Q: What surface does this minibinder cover on its target, human Hikeshi?

Target sequence: MFGCLVAGRLVQTAAQQVAEDKFVFDLPDYESINHVVVFMLGTIPFPEGMGGSVYFSYPDSNGMPVWQLLGFVTNGKPSAIFKISGLKSGEGSQHPFGAMNIVRTPSVAQIGISVELLDSMAQQTPVGNAAVSSVDSFTQFTQKMLDNFYNFASSFAVSQAQMTPSPSEMFIPANVVLKWYENFQRRLAQNPLFW

Starting binder: SVEELAEEIRLALYYVQRIYERAKKLLEQGDVEKALRRLQLAYKWAKIALERAQELGLTELIEEAQELIQQIEELMEKIRESQ

Predicted starting complex, target first:
Amino acid sequence: MFGCLVAGRLVQTAAQQVAEDKFVFDLPDYESINHVVVFMLGTIPFPEGMGGSVYFSYPDSNGMPVWQLLGFVTNGKPSAIFKISGLKSGEGSQHPFGAMNIVRTPSVAQIGISVELLDSMAQQTPVGNAAVSSVDSFTQFTQKMLDNFYNFASSFAVSQAQMTPSPSEMFIPANVVLKWYENFQRRLAQNPLFW
Amino acid sequence: SVEELAEEIRLALYYVQRIYERAKKLLEQGDVEKALRRLQLAYKWAKIALERAQELGLTELIEEAQELIQQIEELMEKIRESQ
Repeated sequence: MFGCLVAGRLVQTAAQQVAEDKFVFDLPDYESINHVVVFMLGTIPFPEGMGGSVYFSYPDSNGMPVWQLLGFVTNGKPSAIFKISGLKSGEGSQHPFGAMNIVRTPSVAQIGISVELLDSMAQQTPVGNAAVSSVDSFTQFTQKMLDNFYNFASSFAVSQAQMTPSPSEMFIPANVVLKWYENFQRRLAQNPLFW
Repeated sequence: SVEELAEEIRLALYYVQRIYERAKKLLEQGDVEKALRRLQLAYKWAKIALERAQELGLTELIEEAQELIQQIEELMEKIRESQ
């Protein structure tokens, strides 16, 4: 169903279900986060006529959650990149999470996804500084990431004939994924748009 | 991988099961309209999960989805008969 990605962190794919139609991801040390990617994993879409309103929540000076509408994800726009670095002192948005009683530390924020009718979502207005990219930008990033990984890993491939009795099978040294990850992170840190 | 797709389907069925249990509690409280809305959402997702499990040939997940759909249908039918 849902994924949440922050640069330099492992992807989260198991949202906490806080209501039948509301899902959250925890963002520890949220003050160090500038951008978050929210996306559909691709196997389980939204039901027909529905989509997701995406919220960012952080504790205010009194420790109370402040919720802000970042934007939307839908089956037609299954991913979005949101800038959250400027939202950590903003005024709250109208939101459907109510008084959600999730215990928080001062350093933990949340991404909330509310599954709603598309017609209801059309009446909502995101906070002005949240939306950074479109489905097209995420799709291009994802495609370039996949191409980069495939080309890198393929350069280390060895035939099974070199290592095993079954010569048609190909193998990759165990550390290739780590090498790729480190190289990709370094390039992204040097130029966040190198993709 | 097929394993990653299976985990997504399994997670969806877990969410559907939780929606079903909440709908049962709402019926015990007399909140029939709220319970029916949750069952309709659960039904839609369970049908999608079944379709994806069938496309991938994931026999255990097909059976889990079918059982959960049957439970949801039975509860929705019980509601219709009481109205």

A: Its first two helices cover a largely nonpolar patch formed by target M1, F23, I44, P45, P47 and V115, with the target's acidic E20 and D21 alongside. All structures and outcomes here are computed, not measured, and real binding may differ.

Q: Does E7Y+L11R+Y14E in the binder help or hurt binding?

A: It hurts badly, by prediction. On helix 1, positions 7 and 14 have no steady contact before or after, and R11 rests on target A14 as leucine did. Binder E8 and R18 lose hydrogen bonds to the target backbone, although other contacts form. No single substitution can be blamed.

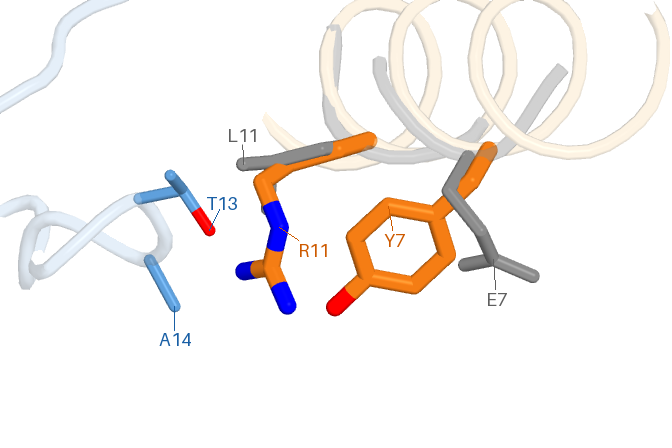
L11R and E7Y near target T13 and A14, with old side chains gray, new ones orange and target residues blue. Dashes in these pictures mark polar contacts in a single prediction; the text follows the consensus of the predictions, so the two can differ.

Q: Does Y14E+I19M cost us anything?

A: Yes, much predicted binding is lost. Position 14 stays off the target, and methionine at 19 meets target E20 as isoleucine did. The contacts don't explain the loss, though the stiffer, branched isoleucine may fit better.

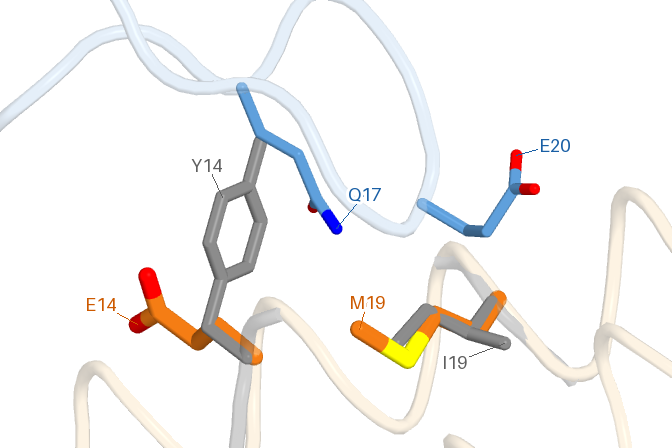
I19M and Y14E with target Q17 and E20.

Q: Does the L11R+Y14E+R37W variant bind more tightly than the start?

A: No, modelled binding is essentially unchanged. On helix 2, W37 reaches target D21, where arginine had no lasting contact. Binder E8, R18 and L41 each lose a contact, perhaps cancelling that addition. The start remains the current lead.

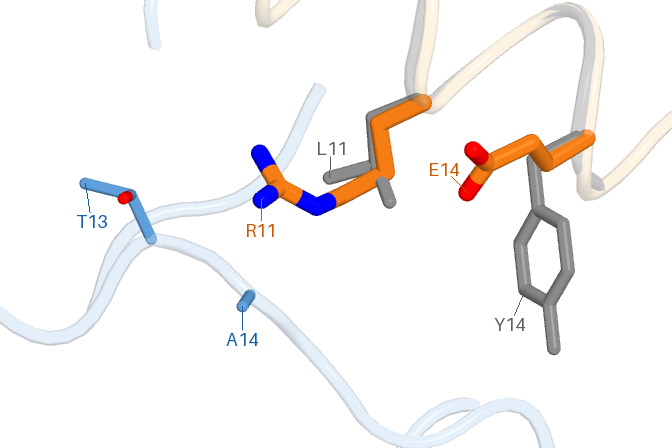
L11R and Y14E with target T13 and A14.

Q: Up, down or flat after L11R alone?

A: Slightly up, in the prediction. Arginine keeps the contact with target A14 and adds a hydrogen bond to the backbone of target T13. Its long stem and polar tip plausibly suit this loop. This variant becomes the current lead.

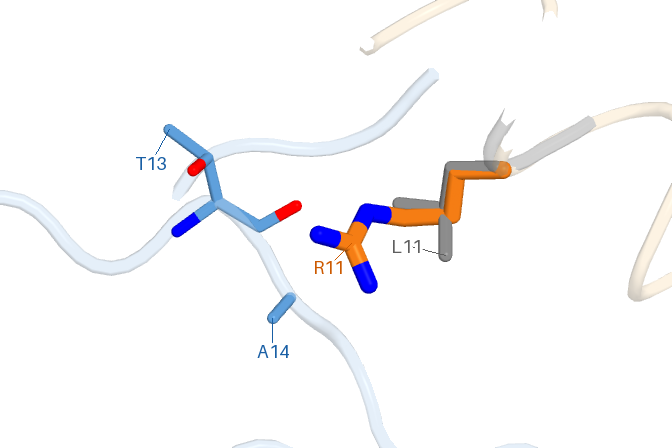
L11R beside target T13 and A14.

Q: Is adding E7Y+Y14E+R38A worth it?

A: Probably, since a gain in binding is predicted. Y7 grazes target T13 and A14, while E14 has no steady partner. On helix 2, A38 still lies against target E20 but gives up arginine's salt bridge, and contacts with target Q17 thin out. The contacts offer no clear reason for the gain. All three substitutions carry forward.

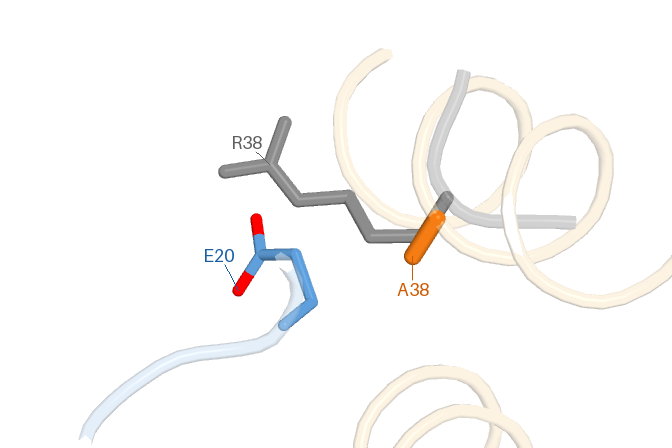
R38A beside target E20.

Q: Does A49V help or hurt?

A: Neither, as computed. Alanine and valine at this helix 2 position both only brush target I44, so the extra bulk seems to find little to grip. The current lead keeps A49.

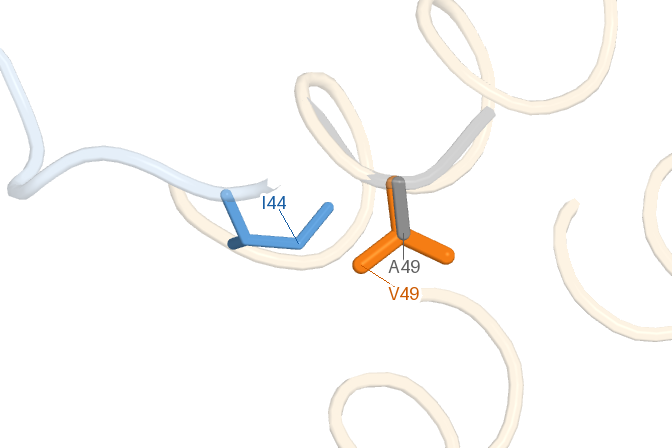
A49V beside target I44.

Q: Is there a binding cost to Y7E+L41Q?

A: Yes, a large predicted one. The binder can no longer be placed reliably, so its new contacts are unknown. Binder L41 lay against target D21 and M50, and polar glutamine may replace that packing poorly. However, Y7's light contact is altered too, so the cause isn't isolated.

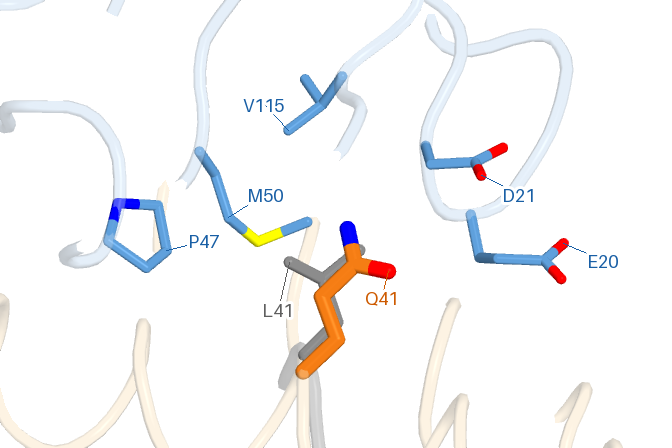
L41Q with target E20, D21, P47, M50 and V115.

Q: Does Y7E+I19H bind more tightly than the current lead?

A: No, binding is expected to be far weaker, again without a trustworthy pose. Binder I19 packed against target E20, and a polar ring may fit that space badly. Both variants that replace I19 fare poorly, but so do both with Y7E, leaving either substitution suspect.

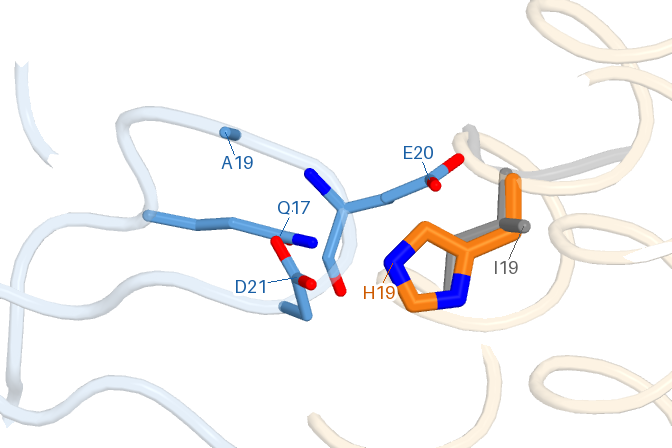
I19H with target Q17, A19, E20 and D21, the old binder laid onto the new pose.

Q: Up, down or flat after Y15H+K44F+R52N?

A: Far down, by prediction, with no dependable pose to inspect. Binder Y15 covered target M1, Q17 and F23 and hydrogen-bonded to the backbone of target A15. Binder K44 rested on target P47, and binder R52 bonded to the backbone of target T43. The shorter histidine and asparagine may fail to reach those partners, though the three effects can't be separated.

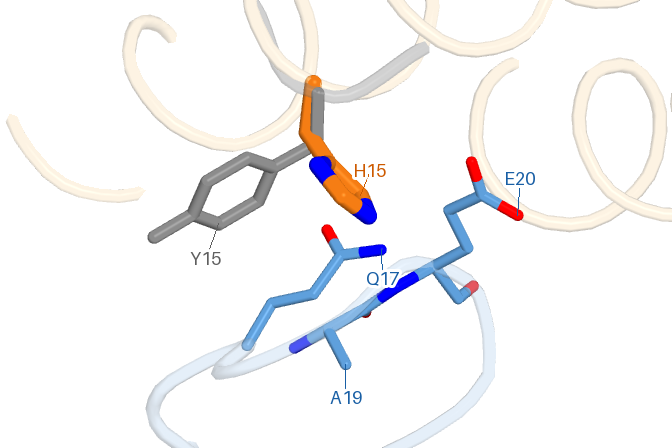
Y15H with target Q17, A19 and E20, the old binder overlaid on the new pose.

Q: Is L26R+K44R worth making?

A: Probably, yes, as predicted binding improves. Leucine at 26 on helix 1 had no steady contact, whereas arginine forms a salt bridge with target E20, and binder R22 also settles against that glutamate. R44 meets target P47 as lysine did. The new charge pair is a plausible contributor, but the substitutions arrive together, and both join the current lead.

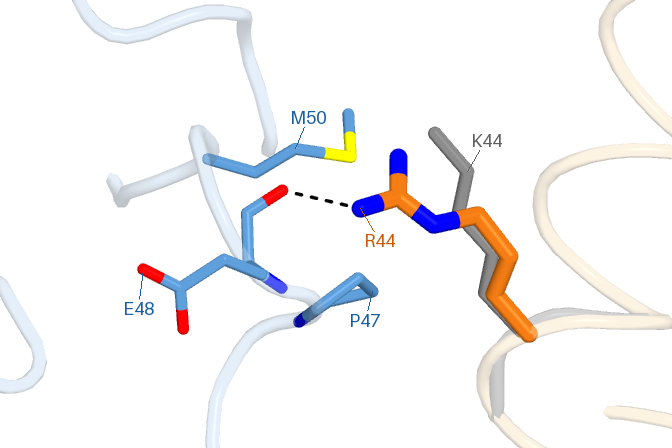
K44R with target P47, E48 and M50, the old binder overlaid on the new pose.

Q: Would R18A hurt or help?

A: Neither, in the model. Arginine at this helix 1 position only skims target Q17, as does alanine, so the long side chain appears to add little here. R18 stays.

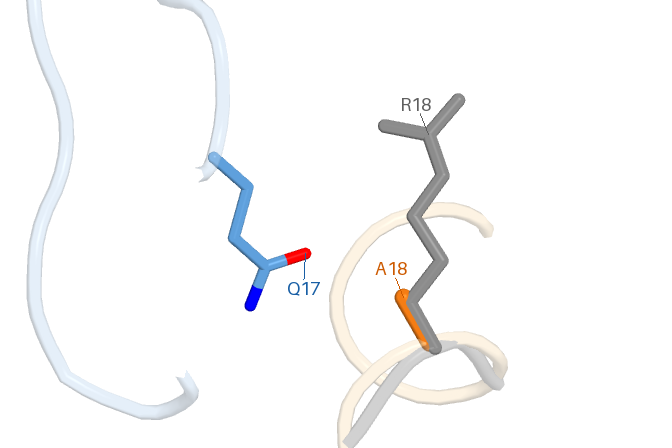
R18A beside target Q17.

Q: Do we lose anything with R11M?

A: No, predicted binding holds. Arginine's packing against target A14 gives way to glancing contacts with target M1, T13, A14 and L41. The current lead already lacks the earlier hydrogen bond from R11, which may be why an uncharged chain does as well. R11 is retained.

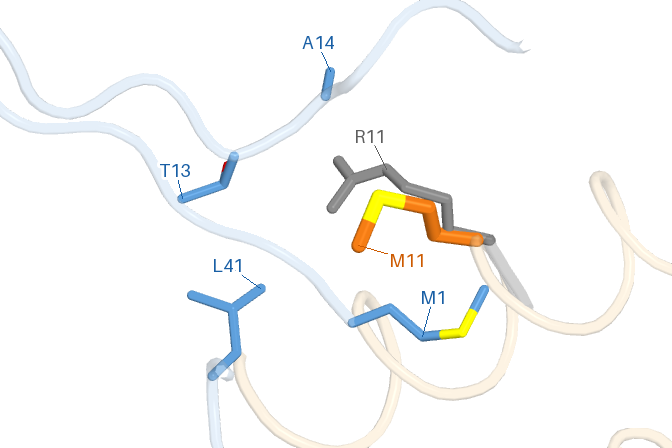
R11M with target M1, T13, A14 and L41.

Q: Does R26L+R37W tighten binding?

A: No, computed binding is about the same. W37 hydrogen-bonds to target D21 and lies against target M50 and L117, but position 26 loses its salt bridge to target E20. Gain and loss may offset each other, even though binder R22 forms a bridge of its own there. The current lead stands.

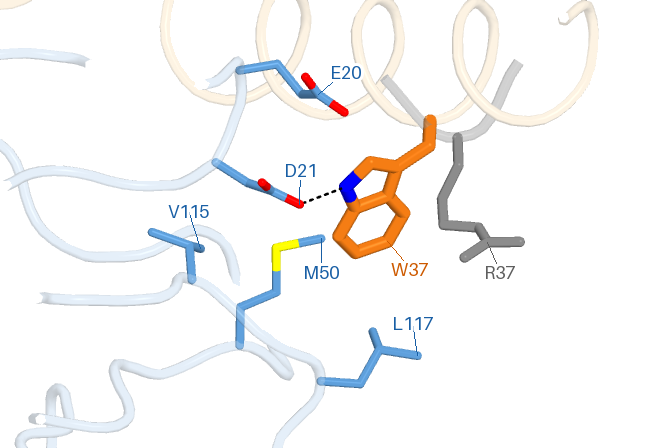
R37W with target E20, D21, M50, V115 and L117.

Q: Up, down or flat after R44K alone?

A: Flat, as predicted. Either side chain rests on target P47, presumably through its nonpolar stem, and the current lead keeps R44. This suggests that L26R supplied the earlier gain.

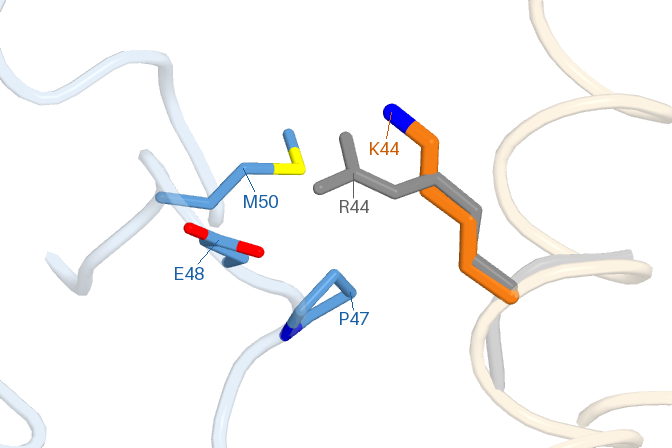
R44K near target P47, E48 and M50.

Q: And is R37W+R44K worth it?

A: Probably, for a slight predicted gain. Where R37 had no steady partner, W37 again bonds to target D21 and covers target M50 and L117, now with binder R26 still present. K44 keeps the contact with target P47. Since R44K alone is neutral, tryptophan is the likelier contributor, offering both a broad ring and a hydrogen bond donor. Both substitutions are kept.

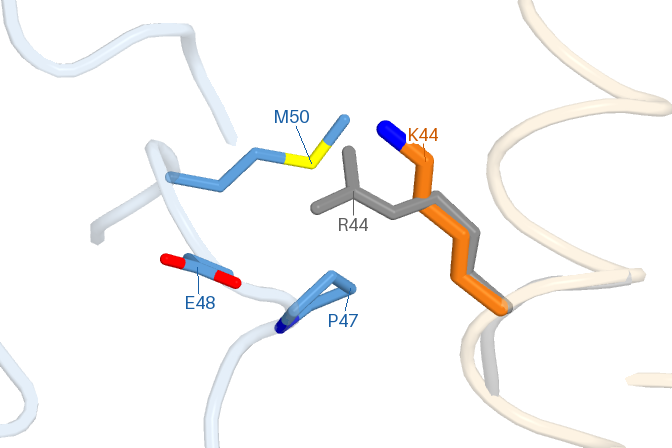
R44K with target P47, E48 and M50.

Q: Which design comes out best overall?

A: That last variant, which carries E7Y+L11R+Y14E+L26R+R37W+R38A. It is predicted to bind far better than the start, with a confidently modelled interface.

Final binder: SVEELAYEIRRALEYVQRIYERAKKRLEQGDVEKALWALQLAYKWAKIALERAQELGLTELIEEAQELIQQIEELMEKIRESQ

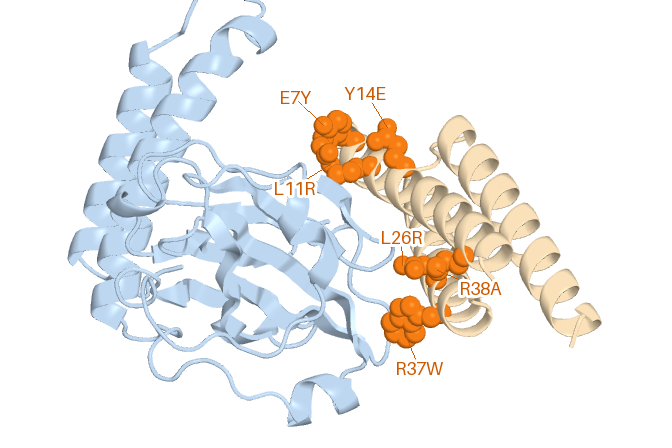
The final complex, with the target pale blue, the binder pale orange and side chains that differ from the start as orange spheres.

Q: What does this target want from a binder?

A: The predictions favor aromatic and aliphatic side chains over the nonpolar patch. Binder Y15 and W45 both cover target M1 and F23, binder A12 and I48 meet target I44, and binder E8 and R52 hydrogen-bond to target T43. These roles rest on contacts, since none of those positions is changed alone.

Near the acidic pair, the predictions favor arginine at binder position 26 for target E20, together with tryptophan at 37 for target D21, M50 and L117. Binder position 11 accepts arginine or methionine, 44 takes lysine or arginine, and 18 and 38 tolerate alanine, while valine at 49 adds nothing.

They argue against replacing binder Y15, I19, L41 or R52, with the caution that every such loss involves other substitutions too. Combinations also need judging as a whole: E7Y+L11R+Y14E is predicted to be far worse than the start, yet better than it once R38A is included.